A phenylalanine, with an aspartate a few residues away, puts a large aromatic ring beside a negative charge at this site on the Hpt domain-containing protein from Treponema. The binder facing it is a 91-residue minibinder. All structures and binding changes here come from computation, and none was observed in an experiment.

Target sequence: MDIDDILRQFHCENSEMTKQRFLNDFSFYISALKTMLKDDAWKSLGDSLEKKQTENAFELAHSLKGSAANCGLTPLYVLLEKITALLRKKEDGEELLLLYENLMEKKQELESLL

Starting binder: MSARERARELAALVRAHLEEPNVREALKPYVRDISAVRIPAVREGYGEAGKKLTLILFVIDGSIRGPPSGTPAERRRAALREILDELERSL

Here is the predicted structure of the unmutated complex.
């Protein structure tokens, strides 16, 4: 199993850019993925959304979006972009919570590939 | 100048800016150079240094590893300091 296998199974775009970013080093990429997946920000984002702390939620989502982009994780990046866009407008409705649930579902799907 | 020597020089520059009020802005002028030295460093046998230079770029871009604690600036400085220590040991 290599970087391409993970990115293909997770329906990621621009896999060549991602491979080059990680120096075509599979163990380096896996280490980065595990670090990202263990980040406390995933849970803290959910907590902040439930408490309607939109500024804190934005900071957490924006950080996770950067990590997803660095790892080339298109499905996570797309959801985080939508979440950050709504938070930038200070929205705190049902759409955010649905996007968060979808985000966590995709995170679990990625975890199942490792 | 070798990639090893250039990487050491860039590591010193990054460390010199760690106490800047806005570390990310202070480091932007070096992003291109840090990125460019990675492949040559790997080719010279410094593959671990290549990885650490990549991690530095991630922190500059806004990624912060590990649990959130302290301000974003404090977390960024701590992450960079840790990565720099590892980078310098790999060179």

Every substitution is in the binder. Each variant is made from and compared with the parent sequence, the best design so far, and is set aside unless it improves on it.

How does Arg38 to Leu change affinity, given that this helix 2 arginine hydrogen-bonds to the backbone of target Arg21? It probably lowers it. Leucine rests against Arg21 but cannot donate that bond. Other contacts appear, including a bond from binder Thr54 to the same backbone, yet binder Phe58 loses touch with Arg21, and the exchange seems a poor one.

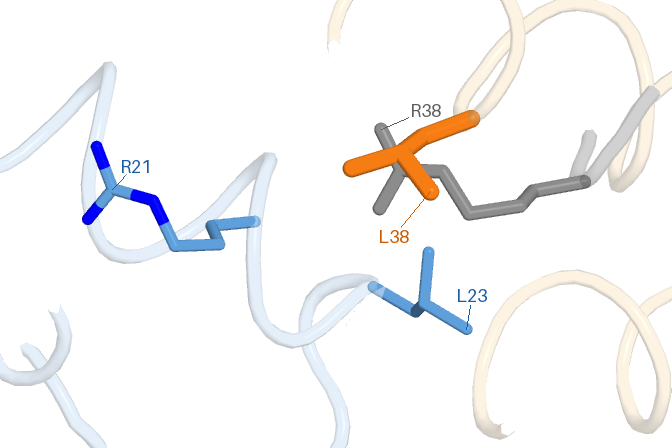
Arg38 to Leu beside target Arg21 and Leu23, with the old side chain gray, the new one orange and target residues blue. Each close-up shows one of several predicted models, with close polar atoms joined by dashes; a bond that most other predictions lack is treated as absent in the text.

Can you tell what Arg65 to Phe does, at a loop position that only grazes target Thr35? It leaves predicted affinity about the same. The ring just brushes target Asp39, so neither side chain seems to contribute much in this parent.

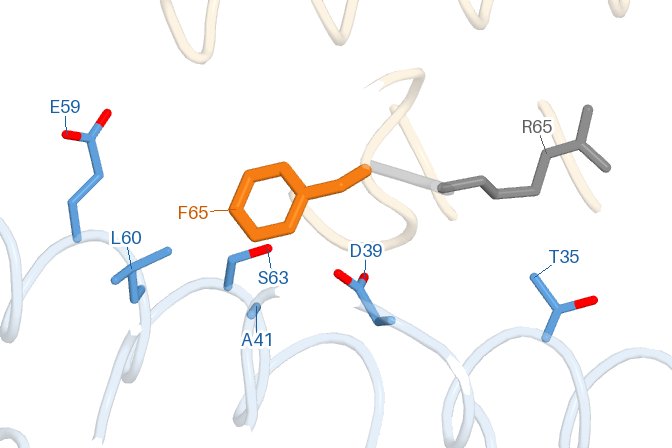
Arg65 to Phe, with target Thr35, Asp39, Ala41, Glu59, Leu60 and Ser63.

Is the Arg38 to Tyr variant, which replaces the hydrogen-bond partner of target Arg21, a stronger binder? No, it is predicted to be far weaker, and no reliable bound arrangement emerges. A stiff ring may be unable to reach the backbone as flexible arginine does.

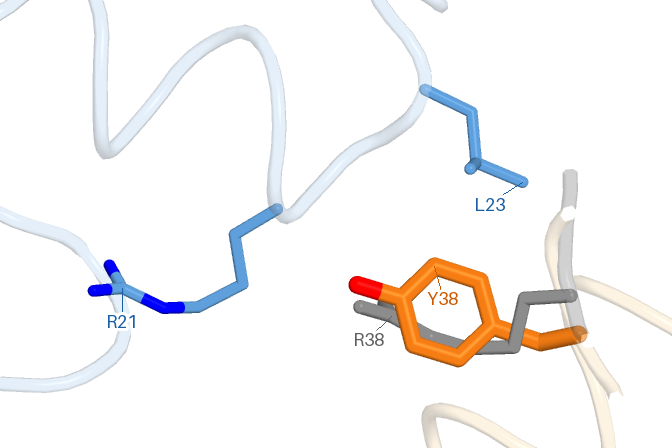
Arg38 to Tyr near target Arg21 and Leu23.

Can I order Lys28 to Arg, Phe58 to Met and Gly66 to Pro together without losing binding? Of these, only Phe58 in helix 3 has steady contacts, lying against target Arg21, Phe22 and Asn70. No, binding likely drops. Methionine keeps those neighbours, and binder Arg65 meets target Ser63. Losing the flat ring or stiffening the loop could be responsible, but the effects cannot be separated.

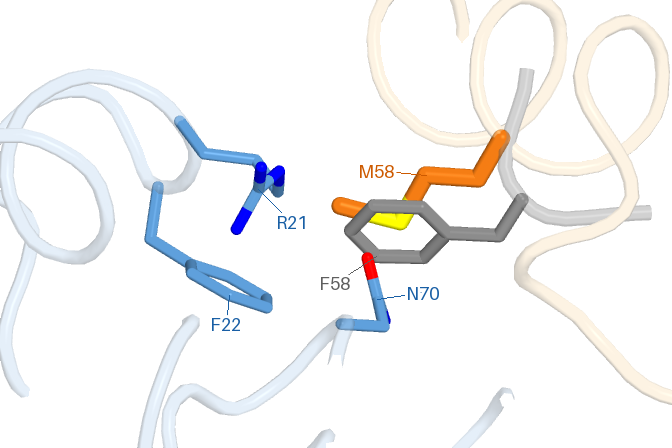
Phe58 to Met among target Arg21, Phe22 and Asn70.

How does Asp33 to Glu, at a helix 2 position with no lasting target contact, change affinity? It probably raises it, and this variant becomes the parent sequence. Glu33 makes no steady contact either, but binder Gly62 gains a backbone hydrogen bond to target Ser63, and binder Arg65 settles against that serine. Glutamate suits helices better than aspartate, so the benefit may be indirect.

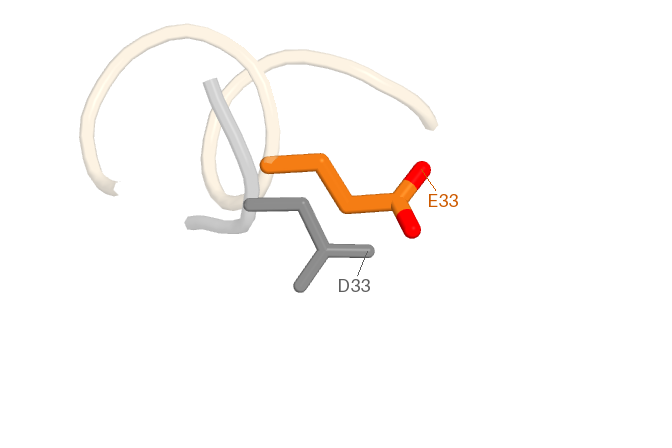
Asp33 to Glu, with no target residue near enough to draw.

What does Lys51 to Glu do, where the helix 3 lysine forms a salt bridge with target Asp25 and lies against target Phe28? It lowers predicted affinity sharply, leaving no trustworthy docking. The likely cause is repulsion between the new negative charge and Asp25.

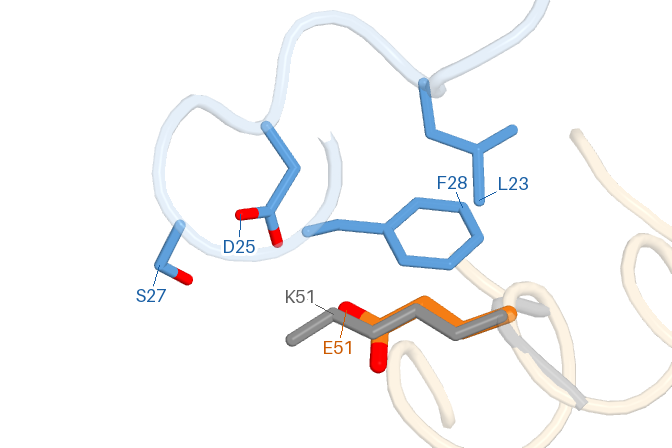
Lys51 to Glu laid onto the parent's pose, with target Leu23, Asp25, Ser27 and Phe28.

Is a variant with Lys51 to Arg, Phe58 to Leu and Ser63 to Gln stronger? Lys51 and Phe58 have the partners just described, while binder Ser63, in the loop, nestles against target Gly66 and Ser67 and hydrogen-bonds to Ser67 and Asn70. No, it is predicted to be much weaker. Arg51 and Leu58 keep their partners, but Gln63 only skims target Asp39 and Ser67, and binder Gly62 and Arg65 let go of target Ser63. Glutamine may be too long for this close approach, though it is not tested alone.

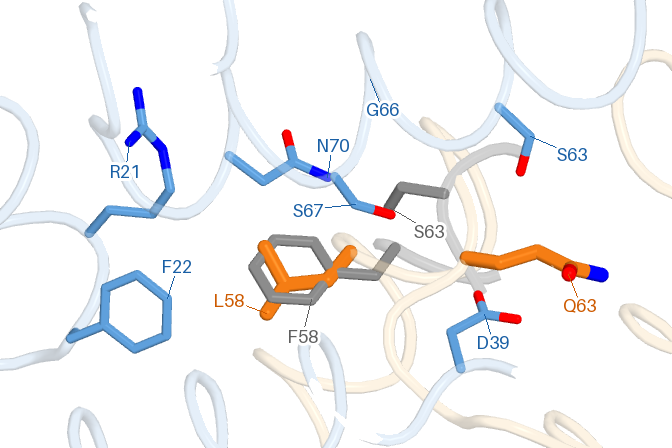
Ser63 to Gln and Phe58 to Leu, with target Arg21, Phe22, Asp39, Ser63, Gly66, Ser67 and Asn70.

Can I safely order Gly47 to Ser, at a helix 3 position without a steady target partner? No, binding likely drops. Serine finds no partner either. Binder Arg38 gains contact with target Leu23 while binder Gly62 loses its bond to target Ser63, which suggests a small shift in seating.

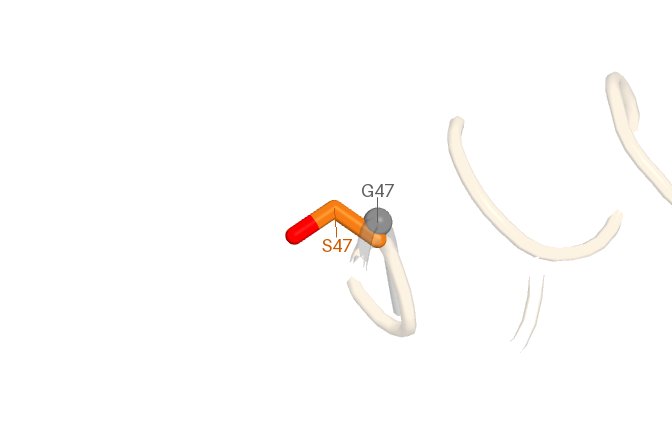
Gly47 to Ser, with no target residue within drawing range.

How do Leu13 to Val, Ile39 to Val and Ser69 to Ile together change affinity, when only Ile39 reaches the target, lightly touching Leu23? They probably raise it greatly, and all three enter the parent sequence. Val39 still grazes Leu23, and the other two make no steady contact. Elsewhere, binder Val42 now rests on target Leu23, Lys51 on target Asp25, and Arg65 on target Ala41. The binder may sit more snugly, but no single substitution can claim the credit.

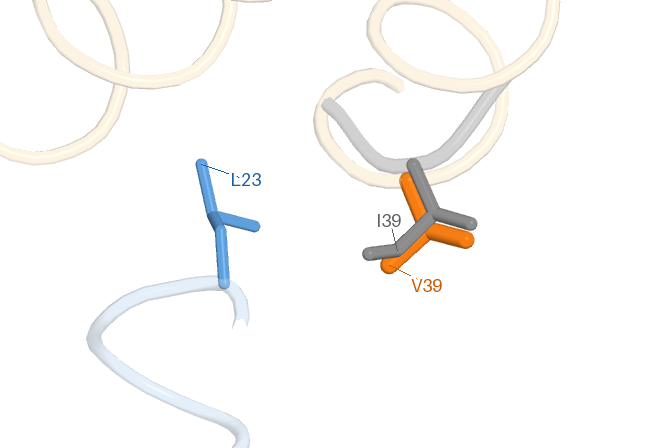
Ile39 to Val beside target Leu23.

Can you tell what Ser35 to Asn, Gly47 to Ser and Lys52 to Gln do together, with none of the old residues holding the target? They leave predicted affinity about unchanged, and the new residues stay out of contact too. The earlier cost of Ser47 may therefore depend on the parent or be offset here.

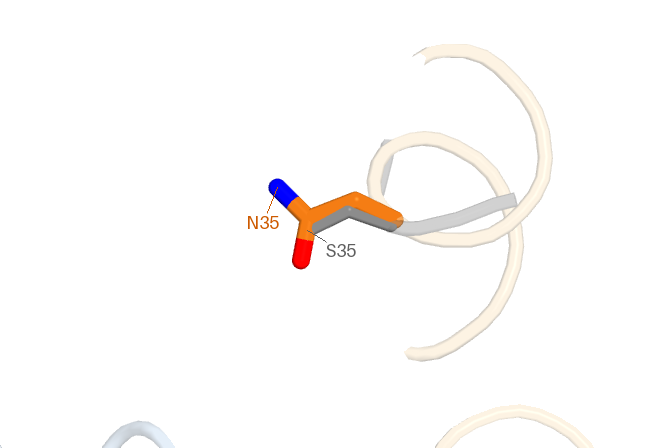
Ser35 to Asn, with no target residue close by.

Is the Arg81 to Glu variant stronger, given that this helix 4 arginine has no steady target contact? No, it is predicted to be far weaker. Glu81 has none either, so contacts do not explain the loss. Reversing the charge might disturb the binder's fold or its attraction to the target's acidic residues.

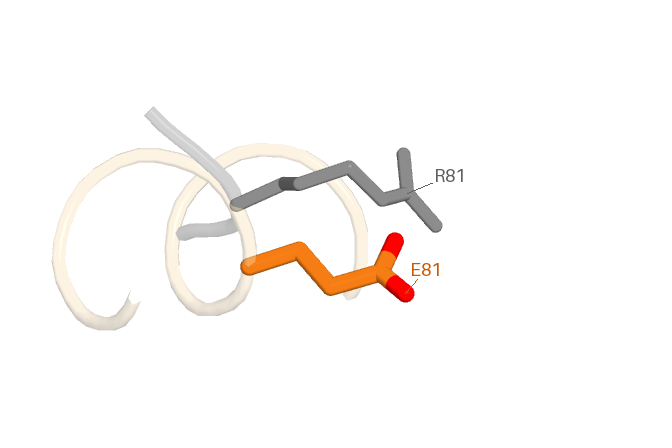
Arg81 to Glu, with no target residue near enough to show.

Can I order Ala12 to Gly, in helix 1 and off the interface, without worrying about binding? Yes, predicted binding holds roughly steady. Glycine also stays clear of the target, and the helix apparently tolerates losing the methyl group.

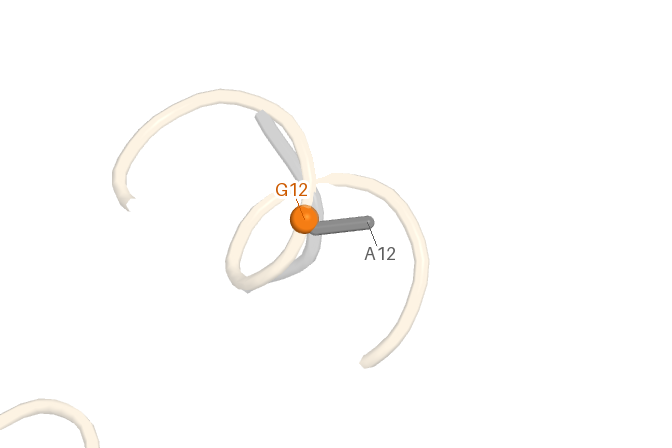
Ala12 to Gly, with no target residue in range.

How do Val39 to Met, Leu55 to Ile and Arg75 to His change affinity? In the parent, Val39 grazes target Leu23, Leu55 lies on target Phe28, and Arg75 in helix 4 forms a salt bridge with target Asp40. They probably lower it a great deal. Met39 presses on Leu23 and Ile55 keeps Phe28, but His75 loses Asp40. Binder Val42 also leaves Leu23, Lys51 fits less closely against target Asp25, and Arg65 loses a salt bridge with target Asp39. Weakened charge pairing is plausible, although any of the three could contribute.

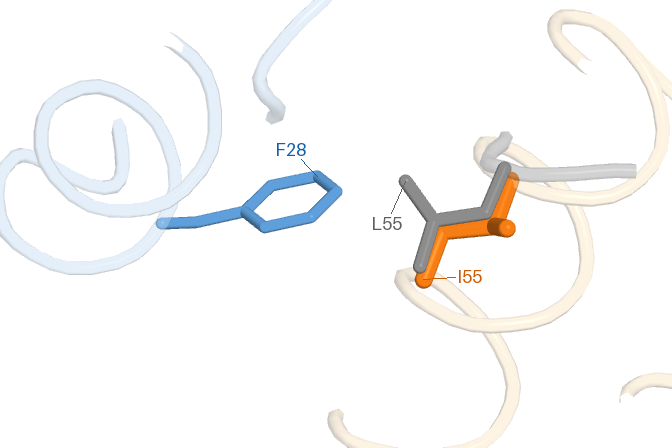
Leu55 to Ile against target Phe28.

What does Ile64 to Leu do, at a loop position lacking a steady target contact? It lowers predicted affinity steeply. Leu64 reaches target Ser63 and binder Pro68 meets target Asp40, but binder Asp61 loses its hydrogen bond to target Asn70, and the snug fits of Val42 and Lys51 disappear. Isoleucine's branching may help shape the loop so that the whole binder seats well.

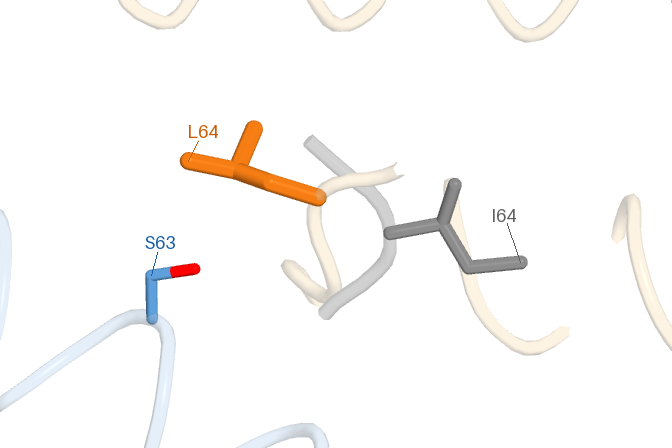
Ile64 to Leu beside target Ser63.

Is a variant with Arg38 to Gln, Asp61 to Val and Arg65 to Ile stronger? Arg38 bonds to the backbone of target Arg21, and Asp61 to target Asn70. Arg65 by now forms salt bridges with target Asp39 and Asp40 and leans on target Ala41 and Ser63. No, it is predicted to be far weaker, with no dependable bound structure. Changing so many polar anchors at once is the likely reason, but their shares are unknown.

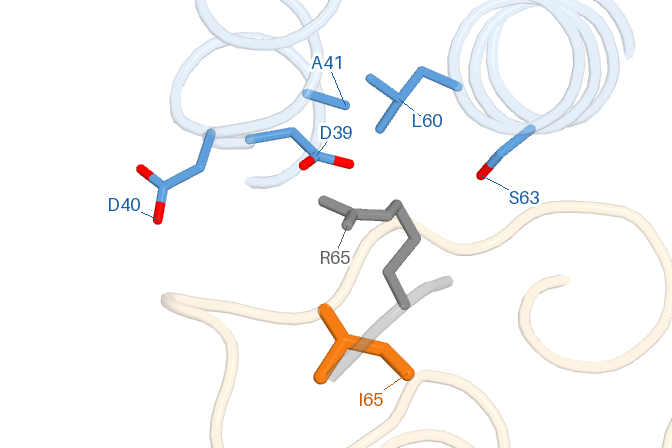
Arg65 to Ile, with target Asp39, Asp40, Ala41, Leu60 and Ser63.

Can I order Asp61 to Asn, changing the helix 3 partner of target Asn70, without losing binding? No, binding likely falls sharply. Asparagine keeps the hydrogen bond, but binder Arg65 loses target Asp40, and Val42 and Lys51 loosen. New contacts from binder Arg38 to target Leu23 and binder Pro72 to target Glu59 do not compensate. The negative charge itself may help organize the neighbouring loop.

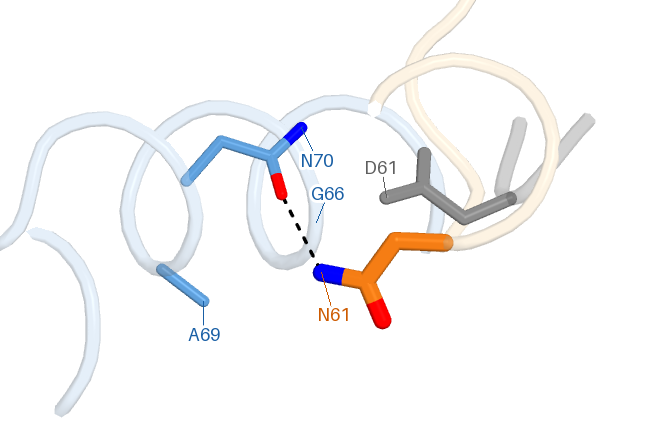
Asp61 to Asn near target Gly66, Ala69 and Asn70.

How do Arg38 to Thr, Val39 to Ile and Arg76 to Lys change affinity, when Arg38 bonds to target Arg21, Val39 grazes target Leu23 and Arg76 brushes target Ser63? They probably lower it greatly. Thr38 and Ile39 only skim Leu23, and Lys76 has no steady partner. Losing the Arg38 bond fits the earlier results at that position, though the other substitutions may add to the cost.

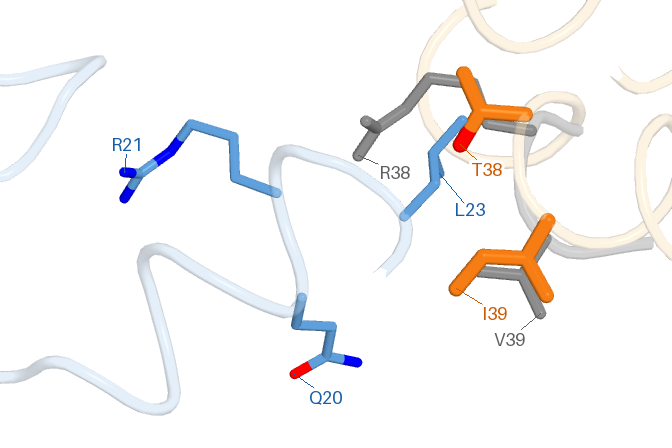
Arg38 to Thr and Val39 to Ile, with target Gln20, Arg21 and Leu23.

The best design carries Asp33 to Glu, Leu13 to Val, Ile39 to Val and Ser69 to Ile. It is predicted to bind far better than the start, with a confidently modelled interface.

Final binder: MSARERARELAAVVRAHLEEPNVREALKPYVREISAVRVPAVREGYGEAGKKLTLILFVIDGSIRGPPIGTPAERRRAALREILDELERSL

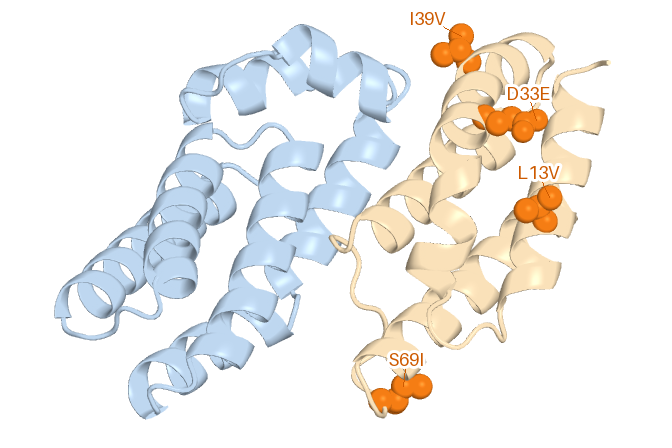
The final complex, with the target pale blue, the binder pale orange and side chains that differ from the start as orange spheres.

The predictions favor a binder that covers this target's hydrophobic side chains and pairs with its charges. Target Phe28 is covered by binder Lys51, Thr54 and Leu55, target Leu23 by Val42, and target Phe22 by Phe58, whose replacements are tested only in combination. Positive side chains suit the target's aspartates: Lys51 for Asp25, Arg65 for Asp39 and Asp40, and Arg75 for Asp40. The backbone of target Arg21 calls for a long hydrogen-bond donor, Arg38. Near target Ser67 and Asn70, the predictions favor a charged Asp61 and a compact loop of Gly62, Ser63 and Ile64.

They argue against glutamate at binder positions 51 or 81, against replacing Arg38, and against even mild changes at 61 and 64. The retained substitutions make little or no direct contact, so the predicted gains appear to come from keeping the anchors and adjusting the residues that support them.